A lysine on one of the target's helices lay under the binder's turn from helix to tail, touching its side chains and hydrogen bonding to its backbone in the starting model. The target was a tetratricopeptide repeat protein from Pseudovibrio, possibly just one domain of it, and the minibinder had 64 residues.

Target sequence: MGHILVNNKLAKGICACLLALGVVACQSNSSGLVYQNVPIDKAVGSSSNIDSLSAVVDANPTDADAYNKRGIAYAKAGRLDQATEDFNKSLQLRPNSYQAYANRALVERRKGNTSQAIQDYSAALSIKPDYVKALNGRGNTYRSIGQNTSALRDYNEVIRLNAGDAQAYHNRGLIYQAQGLQEAALNDFSSAVGLNSRAYSPLIARGVTYLSLGDAKSALKDFNAAIALNGKSASAWANRGRAEEALGQITEARQSYTRALQLSSTNQIAKEGAKRLAVSSGVPQA

Starting design: MEKEKEKEKEKIFSLFEKIIKALKEIKEKGNLDNNPKFKKAEKIVRYYFGQFSYKNISLSLSEF

Computed backbone of the complex, before any changes:
Amino acid sequence: MGHILVNNKLAKGICACLLALGVVACQSNSSGLVYQNVPIDKAVGSSSNIDSLSAVVDANPTDADAYNKRGIAYAKAGRLDQATEDFNKSLQLRPNSYQAYANRALVERRKGNTSQAIQDYSAALSIKPDYVKALNGRGNTYRSIGQNTSALRDYNEVIRLNAGDAQAYHNRGLIYQAQGLQEAALNDFSSAVGLNSRAYSPLIARGVTYLSLGDAKSALKDFNAAIALNGKSASAWANRGRAEEALGQITEARQSYTRALQLSSTNQIAKEGAKRLAVSSGVPQA
Amino acid sequence: MEKEKEKEKEKIFSLFEKIIKALKEIKEKGNLDNNPKFKKAEKIVRYYFGQFSYKNISLSLSEF
């Protein structure tokens, strides 16, 4: 508590809130209440935070940033139309906000409005051409609609601006993988792994690429490394089962699929794998 | 540094959420919907939470 209260205005505010809570509590019959910590992402999108930000907007109706920040809260709550409305108002008040354009683009992409998303990302980039968030976002949008040449151009620009951007290599690798360009995908996933030794997603993607090439041994090695980095990844365990199955290691594959299903009961790879191995083993299906 | 500042913000967001949750539970158990003291407490919490949220929410929405 004391370590959090370093700002004098914030300290006064928290003290006033605690006093108000204490006064109200004295007027009611209390029972045992359990308070939970709220993760920051859920807290930003919570109805209580949105209500609080609405009070800020009401007091400051011409502040473009107030609308932008409530729009972000709406987006995190999944209230995408209200997010768009706030970003629209933010842009009406400040037409050169590349942040608000990129925010609206992300929301429009989630609504399935990919043409609008590309238009808004492009507006952000006309204002700030090196805005990596908008380049990645536009690239992701192009990739989602199969416009791989445009996606590659945007990811290549991210890499040009920052050759150490592991995520851009991973994203580009995903395009090459989808195009069947497996060696190019391997190179990009290997770059992502080398640039971020704690990133398990590129290891999983590289392992899947190795399986497509018929190299189950290299795939298994990558899935084991991904599990070592995050033992709670259902995807890593399910894909390990695929590699083990391809190697004829049926007992081990069953164990890997079971572990994936324990971590995520809806994992399709593990469901299909467990089903295949139940039929092939002669074990009756329930 | 940047990670430590983010953790401090997370703690303060959590504190406000706990206070609001506590106020809601007290309101329900005590039937305080129209109590003037309780309405004032809610306004005070909302004001300070709003000021904190405005200052500390980024201008940029992160992809998930």

That lysine was the target's Lys69. All structures here were computed, and every effect reflects how a prediction model rated the interface, with nothing measured. Each variant was built on, and compared with, the best design so far, called the incumbent.

## Variant 1: K11R

The binder's Lys11, in the first helix, had no steady contact with the target. With arginine there, predicted binding was much weaker. The model could not place the binder reliably, and the contacts did not explain why.

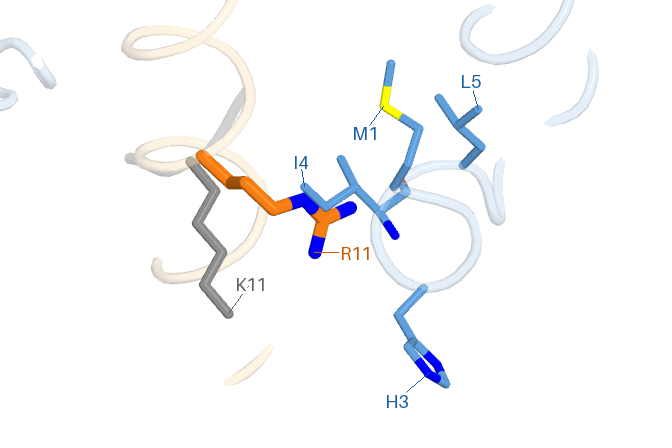
K11R, laid onto the earlier pose near target Met1, His3, Ile4 and Leu5, with the old side chain gray, the new orange and target residues blue. In every panel, a dashed line is a polar contact in that particular model; the description keeps to bonds found in a majority of the models.

## Variant 2: L59P

In the binder's tail, Leu59 lay against target Asp65, Lys69 and Gln99, its backbone hydrogen bonding to Asn68 and Asn103. Proline made predicted binding stronger, and this variant became the incumbent.

Pro59 kept those hydrogen bonds and the Gln99 contact, though it no longer reached Asp65 or Lys69. Its ring restricts the backbone and may have held the tail in a suitable shape.

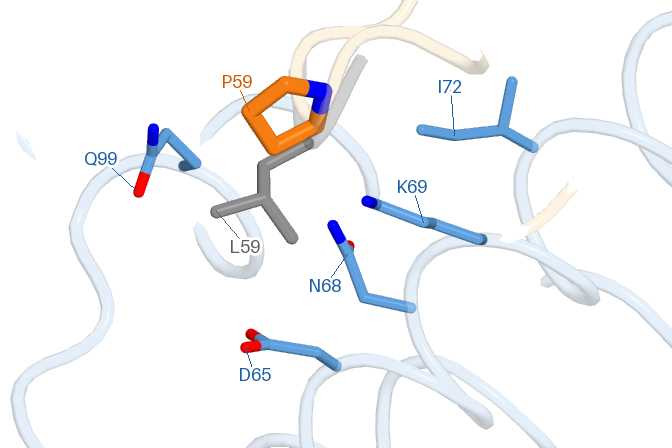
L59P beside target Asp65, Asn68, Lys69 and Gln99.

## Variant 3: I12V and L61Y

The binder's Ile12 only grazed target Tyr35, while Leu61 nestled among target Ile72, Ala75, Lys76, Asn103 and Leu106. Predicted binding was much weaker, with no dependable pose. Tyrosine may have been too bulky for that pocket, but the valine could also have contributed.

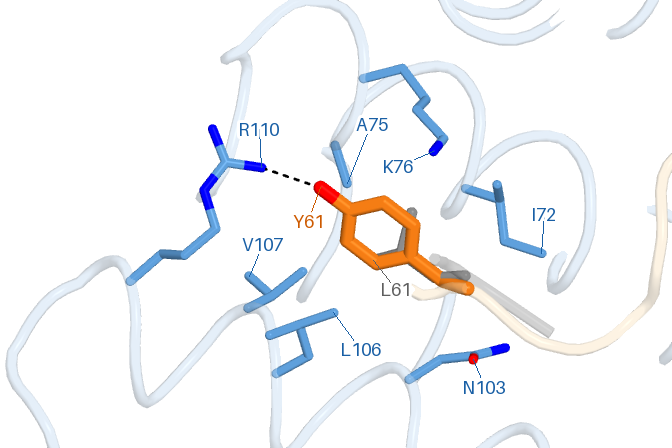
L61Y among target Ile72, Ala75, Lys76, Asn103 and Leu106.

## Variant 4: K18R and F49L

The binder's Lys18 hydrogen bonded to the backbone of target Gly32, and its Phe49, in the second helix, covered target Ser48, Asn49 and Ser52. Together the changes gave weaker predicted binding.

Arg18 preserved the hydrogen bond, whereas Leu49 only brushed target Ile14 and Ser52. Losing the broad aromatic face was the likelier cause.

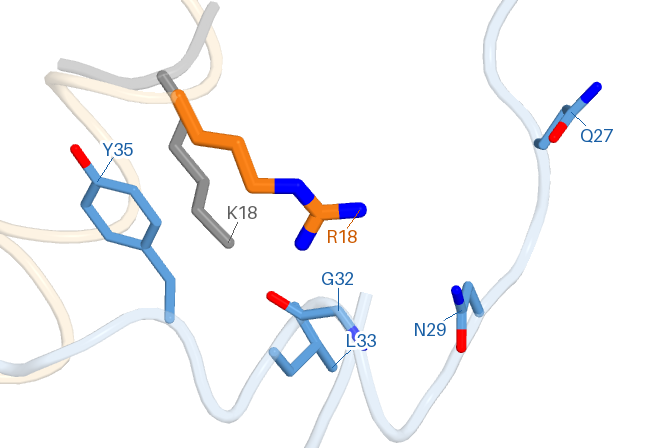
K18R near target Gly32, Leu33 and Tyr35.

## Variant 5: I19L and I26V

In the binder's first helix, Ile19 rested on target Leu18, and Ile26 made no lasting contact. Predicted binding was essentially unchanged, so the incumbent stayed.

Leu19 met target Cys17 and Leu21 instead, and Val26 remained out of contact. One hydrophobic contact had apparently been traded for a similar one.

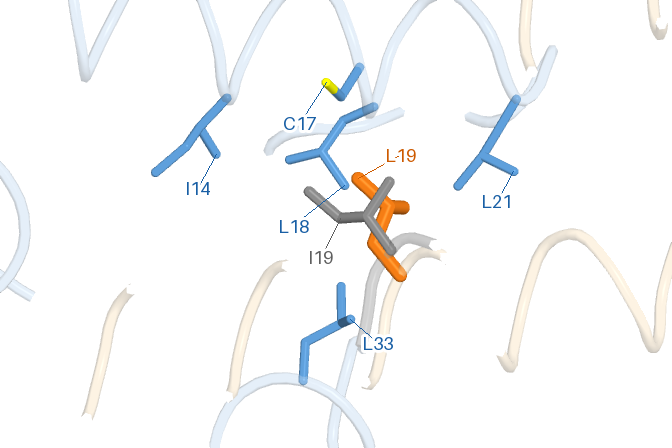
I19L near target Cys17, Leu18 and Leu21.

## Variant 6: F13R and Y48F

The binder's Phe13 sat on target Ile40, Ala43 and Asn49, and its Tyr48 on target Leu10 and Ile14. The pair made predicted binding much weaker and left the pose uncertain. Putting a charge on a largely nonpolar patch seemed more disruptive than removing a hydroxyl, though neither change was tested alone.

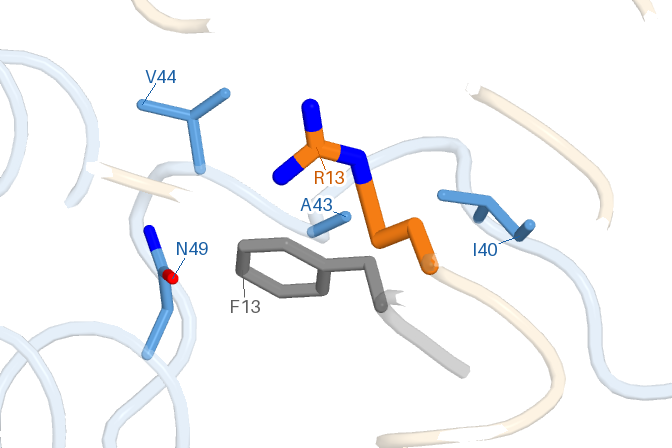
F13R beside target Ile40, Ala43, Val44 and Asn49.

## Variant 7: F38S

Phe38, in the binder's second helix, made only glancing contact with target Leu21. Predicted binding was weaker with serine.

Ser38 skimmed target Val24 and Gln27, while binder Lys18 lost its bond to target Gly32 and binder Tyr48 left target Leu10. The ring may have supported the binder's own helix packing.

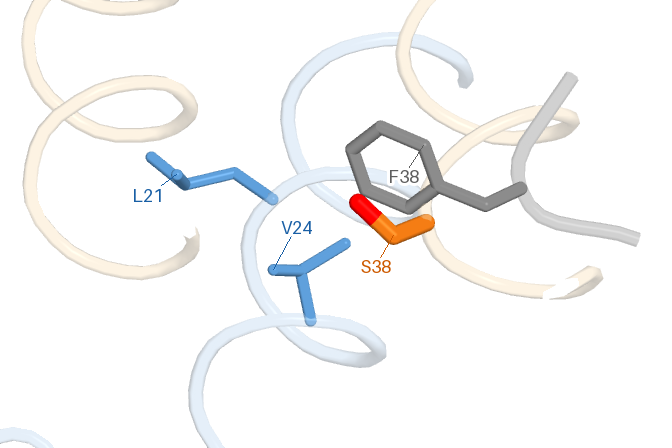
F38S near target Leu21 and Val24.

## Variant 8: I12N and G50H

The binder's Ile12 lightly touched target Tyr35, and its Gly50 lay just within reach of target Ser52, Leu53 and Val56. This variant had much weaker predicted binding and no trustworthy pose. Histidine might have crowded the facing helix, or asparagine might have spoiled a hydrophobic position.

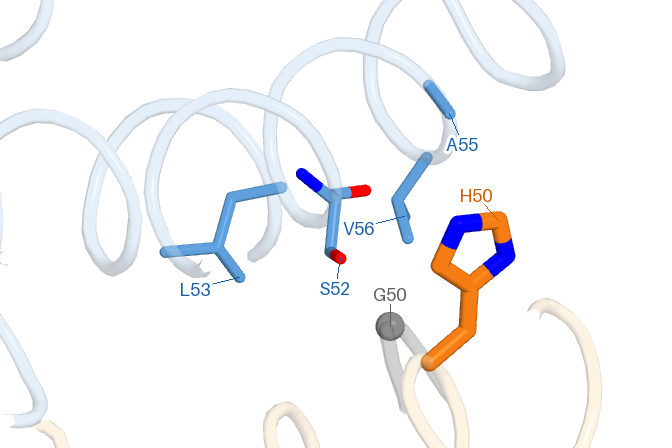
G50H facing target Ser52, Leu53, Ala55 and Val56.

## Variant 9: I19F and G50Q

Both changes enlarged binder residues: Ile19, against target Leu18, and Gly50, close to target Ser52, Leu53 and Val56. Predicted binding came out much weaker.

Phe19 contacted target Cys15, and Gln50 met target Ser52 and Ala55. Binder Ile57 lost its backbone bond to target Lys69, and binder Ile20 left target Ser48. Both replacements of Gly50 were consistent with a shortage of room, although each had a companion change.

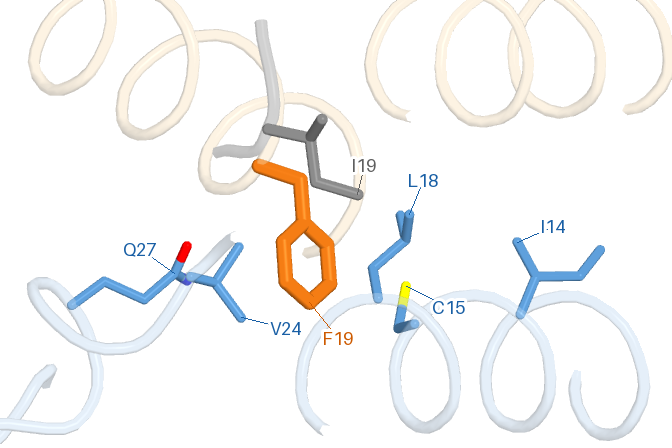
I19F near target Ile14, Cys15 and Leu18.

## Variant 10: Y54I and L61Y

The binder's Tyr54 lay against target Val56, Asp63, Asp65 and Ala66, hydrogen bonding to Asp63 and, through its backbone, to Lys69. Leu61 filled the pocket by target Ile72 and Leu106. With both replaced, predicted binding was much weaker.

No reliable pose emerged. Isoleucine lacks tyrosine's reach and hydroxyl, but Tyr61 could equally have been responsible.

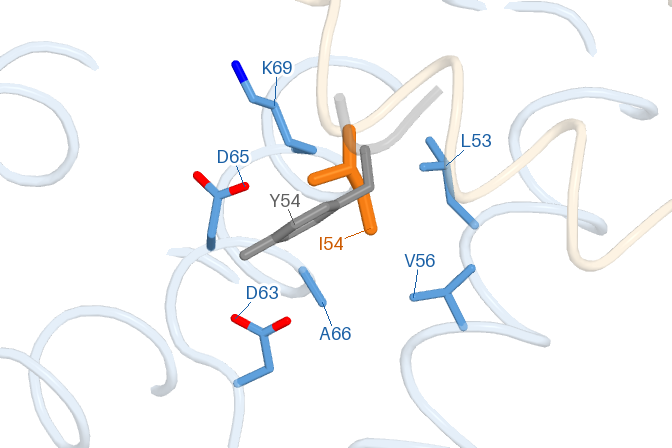
Y54I beside target Val56, Asp63, Asp65, Ala66 and Lys69.

## Variant 11: E10M and S62L

The binder's Glu10 leaned on target Val38 and Pro39, and its Ser62 hardly touched target Lys76, Leu106 and Lys133. The changes led to weaker predicted binding.

Met10 reached target Asn37, Pro39 and Ile40, and Leu62 pressed on Lys133. Elsewhere, binder Phe13 lost target Asn49 and binder Lys18 lost its hydrogen bond. The new nonpolar contacts perhaps failed to repay those losses.

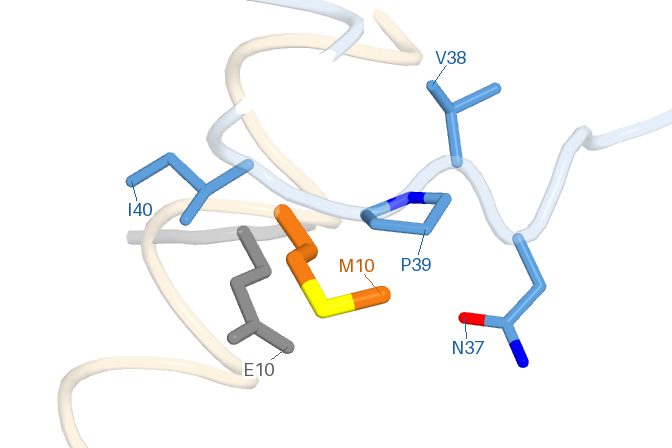
E10M beside target Asn37, Val38, Pro39 and Ile40.

## Variant 12: K9L and F64W

The binder's Lys9 grazed target Ile40, and its terminal Phe64 had no steady partner in the incumbent. Predicted binding was stronger, making this the new incumbent.

Neither new side chain gained a firm contact, but the pose shifted. Binder Glu6 and Glu10 settled against target Ile40, with Glu10 hydrogen bonding to its backbone, while binder Lys18 and Tyr48 lost contacts. The repositioning may have helped, but neither change could be credited alone.

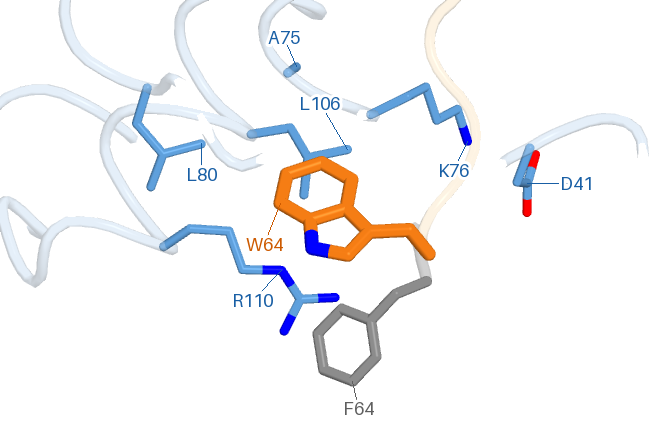
F64W with target Lys76, Leu106 and Arg110.

## Variant 13: E8K and S53N

The binder's Glu8 had no consistent target contact, while its Ser53 hydrogen bonded to target Asn49 and touched target Leu53. Much weaker predicted binding followed, and the pose was unresolved. Asparagine may not have fitted serine's close quarters, though the charge reversal at position 8 was another candidate.

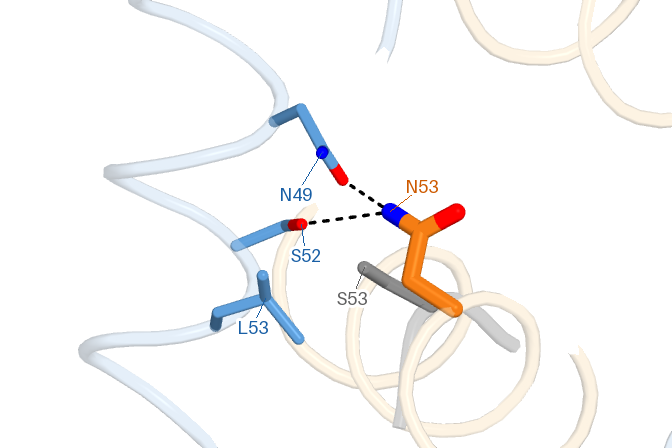
S53N beside target Asn49, Ser52 and Leu53.

## Variant 14: E17M and E63D

The binder's Glu17 hydrogen bonded to target Ser46 and Ser48, and its Glu63 touched target Leu106 and formed a salt bridge with Arg109. Predicted binding became stronger, and both changes passed into the incumbent.

Met17 exchanged the hydrogen bonds for packing against target Val38, Ala43 and Ser46. The shorter Asp63 kept its predecessor's contacts and also paired with target Arg110. Better nonpolar burial, better charge pairing or both could have explained the gain.

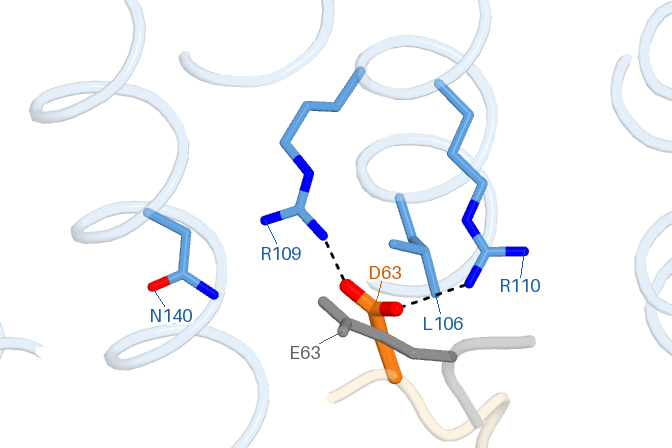
E63D beside target Leu106, Arg109 and Arg110.

## Variant 15: S14N and L61Y

The binder's Ser14 touched target Asn37 and hydrogen bonded to the backbone of Val38. Leu61 still occupied its pocket, its backbone bonded to target Asn103. Predicted binding was much weaker for this pair.

Asn14 retained serine's contacts, but Tyr61 only brushed target Ile72 and Asn103 and lost the backbone bond. This suggested a poor fit for tyrosine, in keeping with the other variants that carried it.

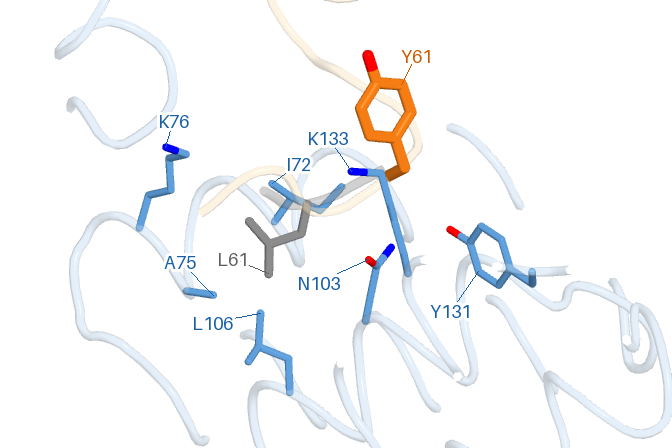
L61Y with target Ile72, Ala75, Lys76, Asn103 and Leu106.

## What the target wanted

The best design was variant 14, carrying K9L, E17M, L59P, E63D and F64W. Its modelled interface was confident, and its predicted binding was much stronger than the starting design's.

Final design: MEKEKEKELEKIFSLFMKIIKALKEIKEKGNLDNNPKFKKAEKIVRYYFGQFSYKNISPSLSDW

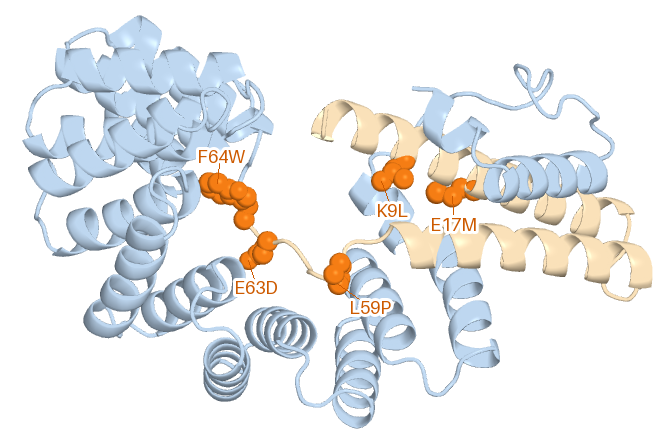
The final complex, with the target pale blue, the binder pale orange and side chains that differ from the start as orange spheres.

Along the binder's first helix, the predictions favored nonpolar side chains, Phe13 and Met17, on the target patch formed by Val38, Ile40, Ala43 and Val44. In the second helix they favored aromatic Phe49, small Gly50 and Ser53, and Tyr54 bonded to target Asp63 and Lys69.

In the binder's tail, they favored proline at position 59, with backbone bonds to target Asn68 and Asn103. Leucine suited position 61, by target Ile72 and Leu106, and aspartate suited position 63, facing target Arg109 and Arg110.

The predictions argued against tyrosine at binder position 61, bulk at 50 and charge at 13, although these lessons all came from paired changes. The single changes K11R and F38S added a caution: even residues with little or no target contact could not be assumed free to vary.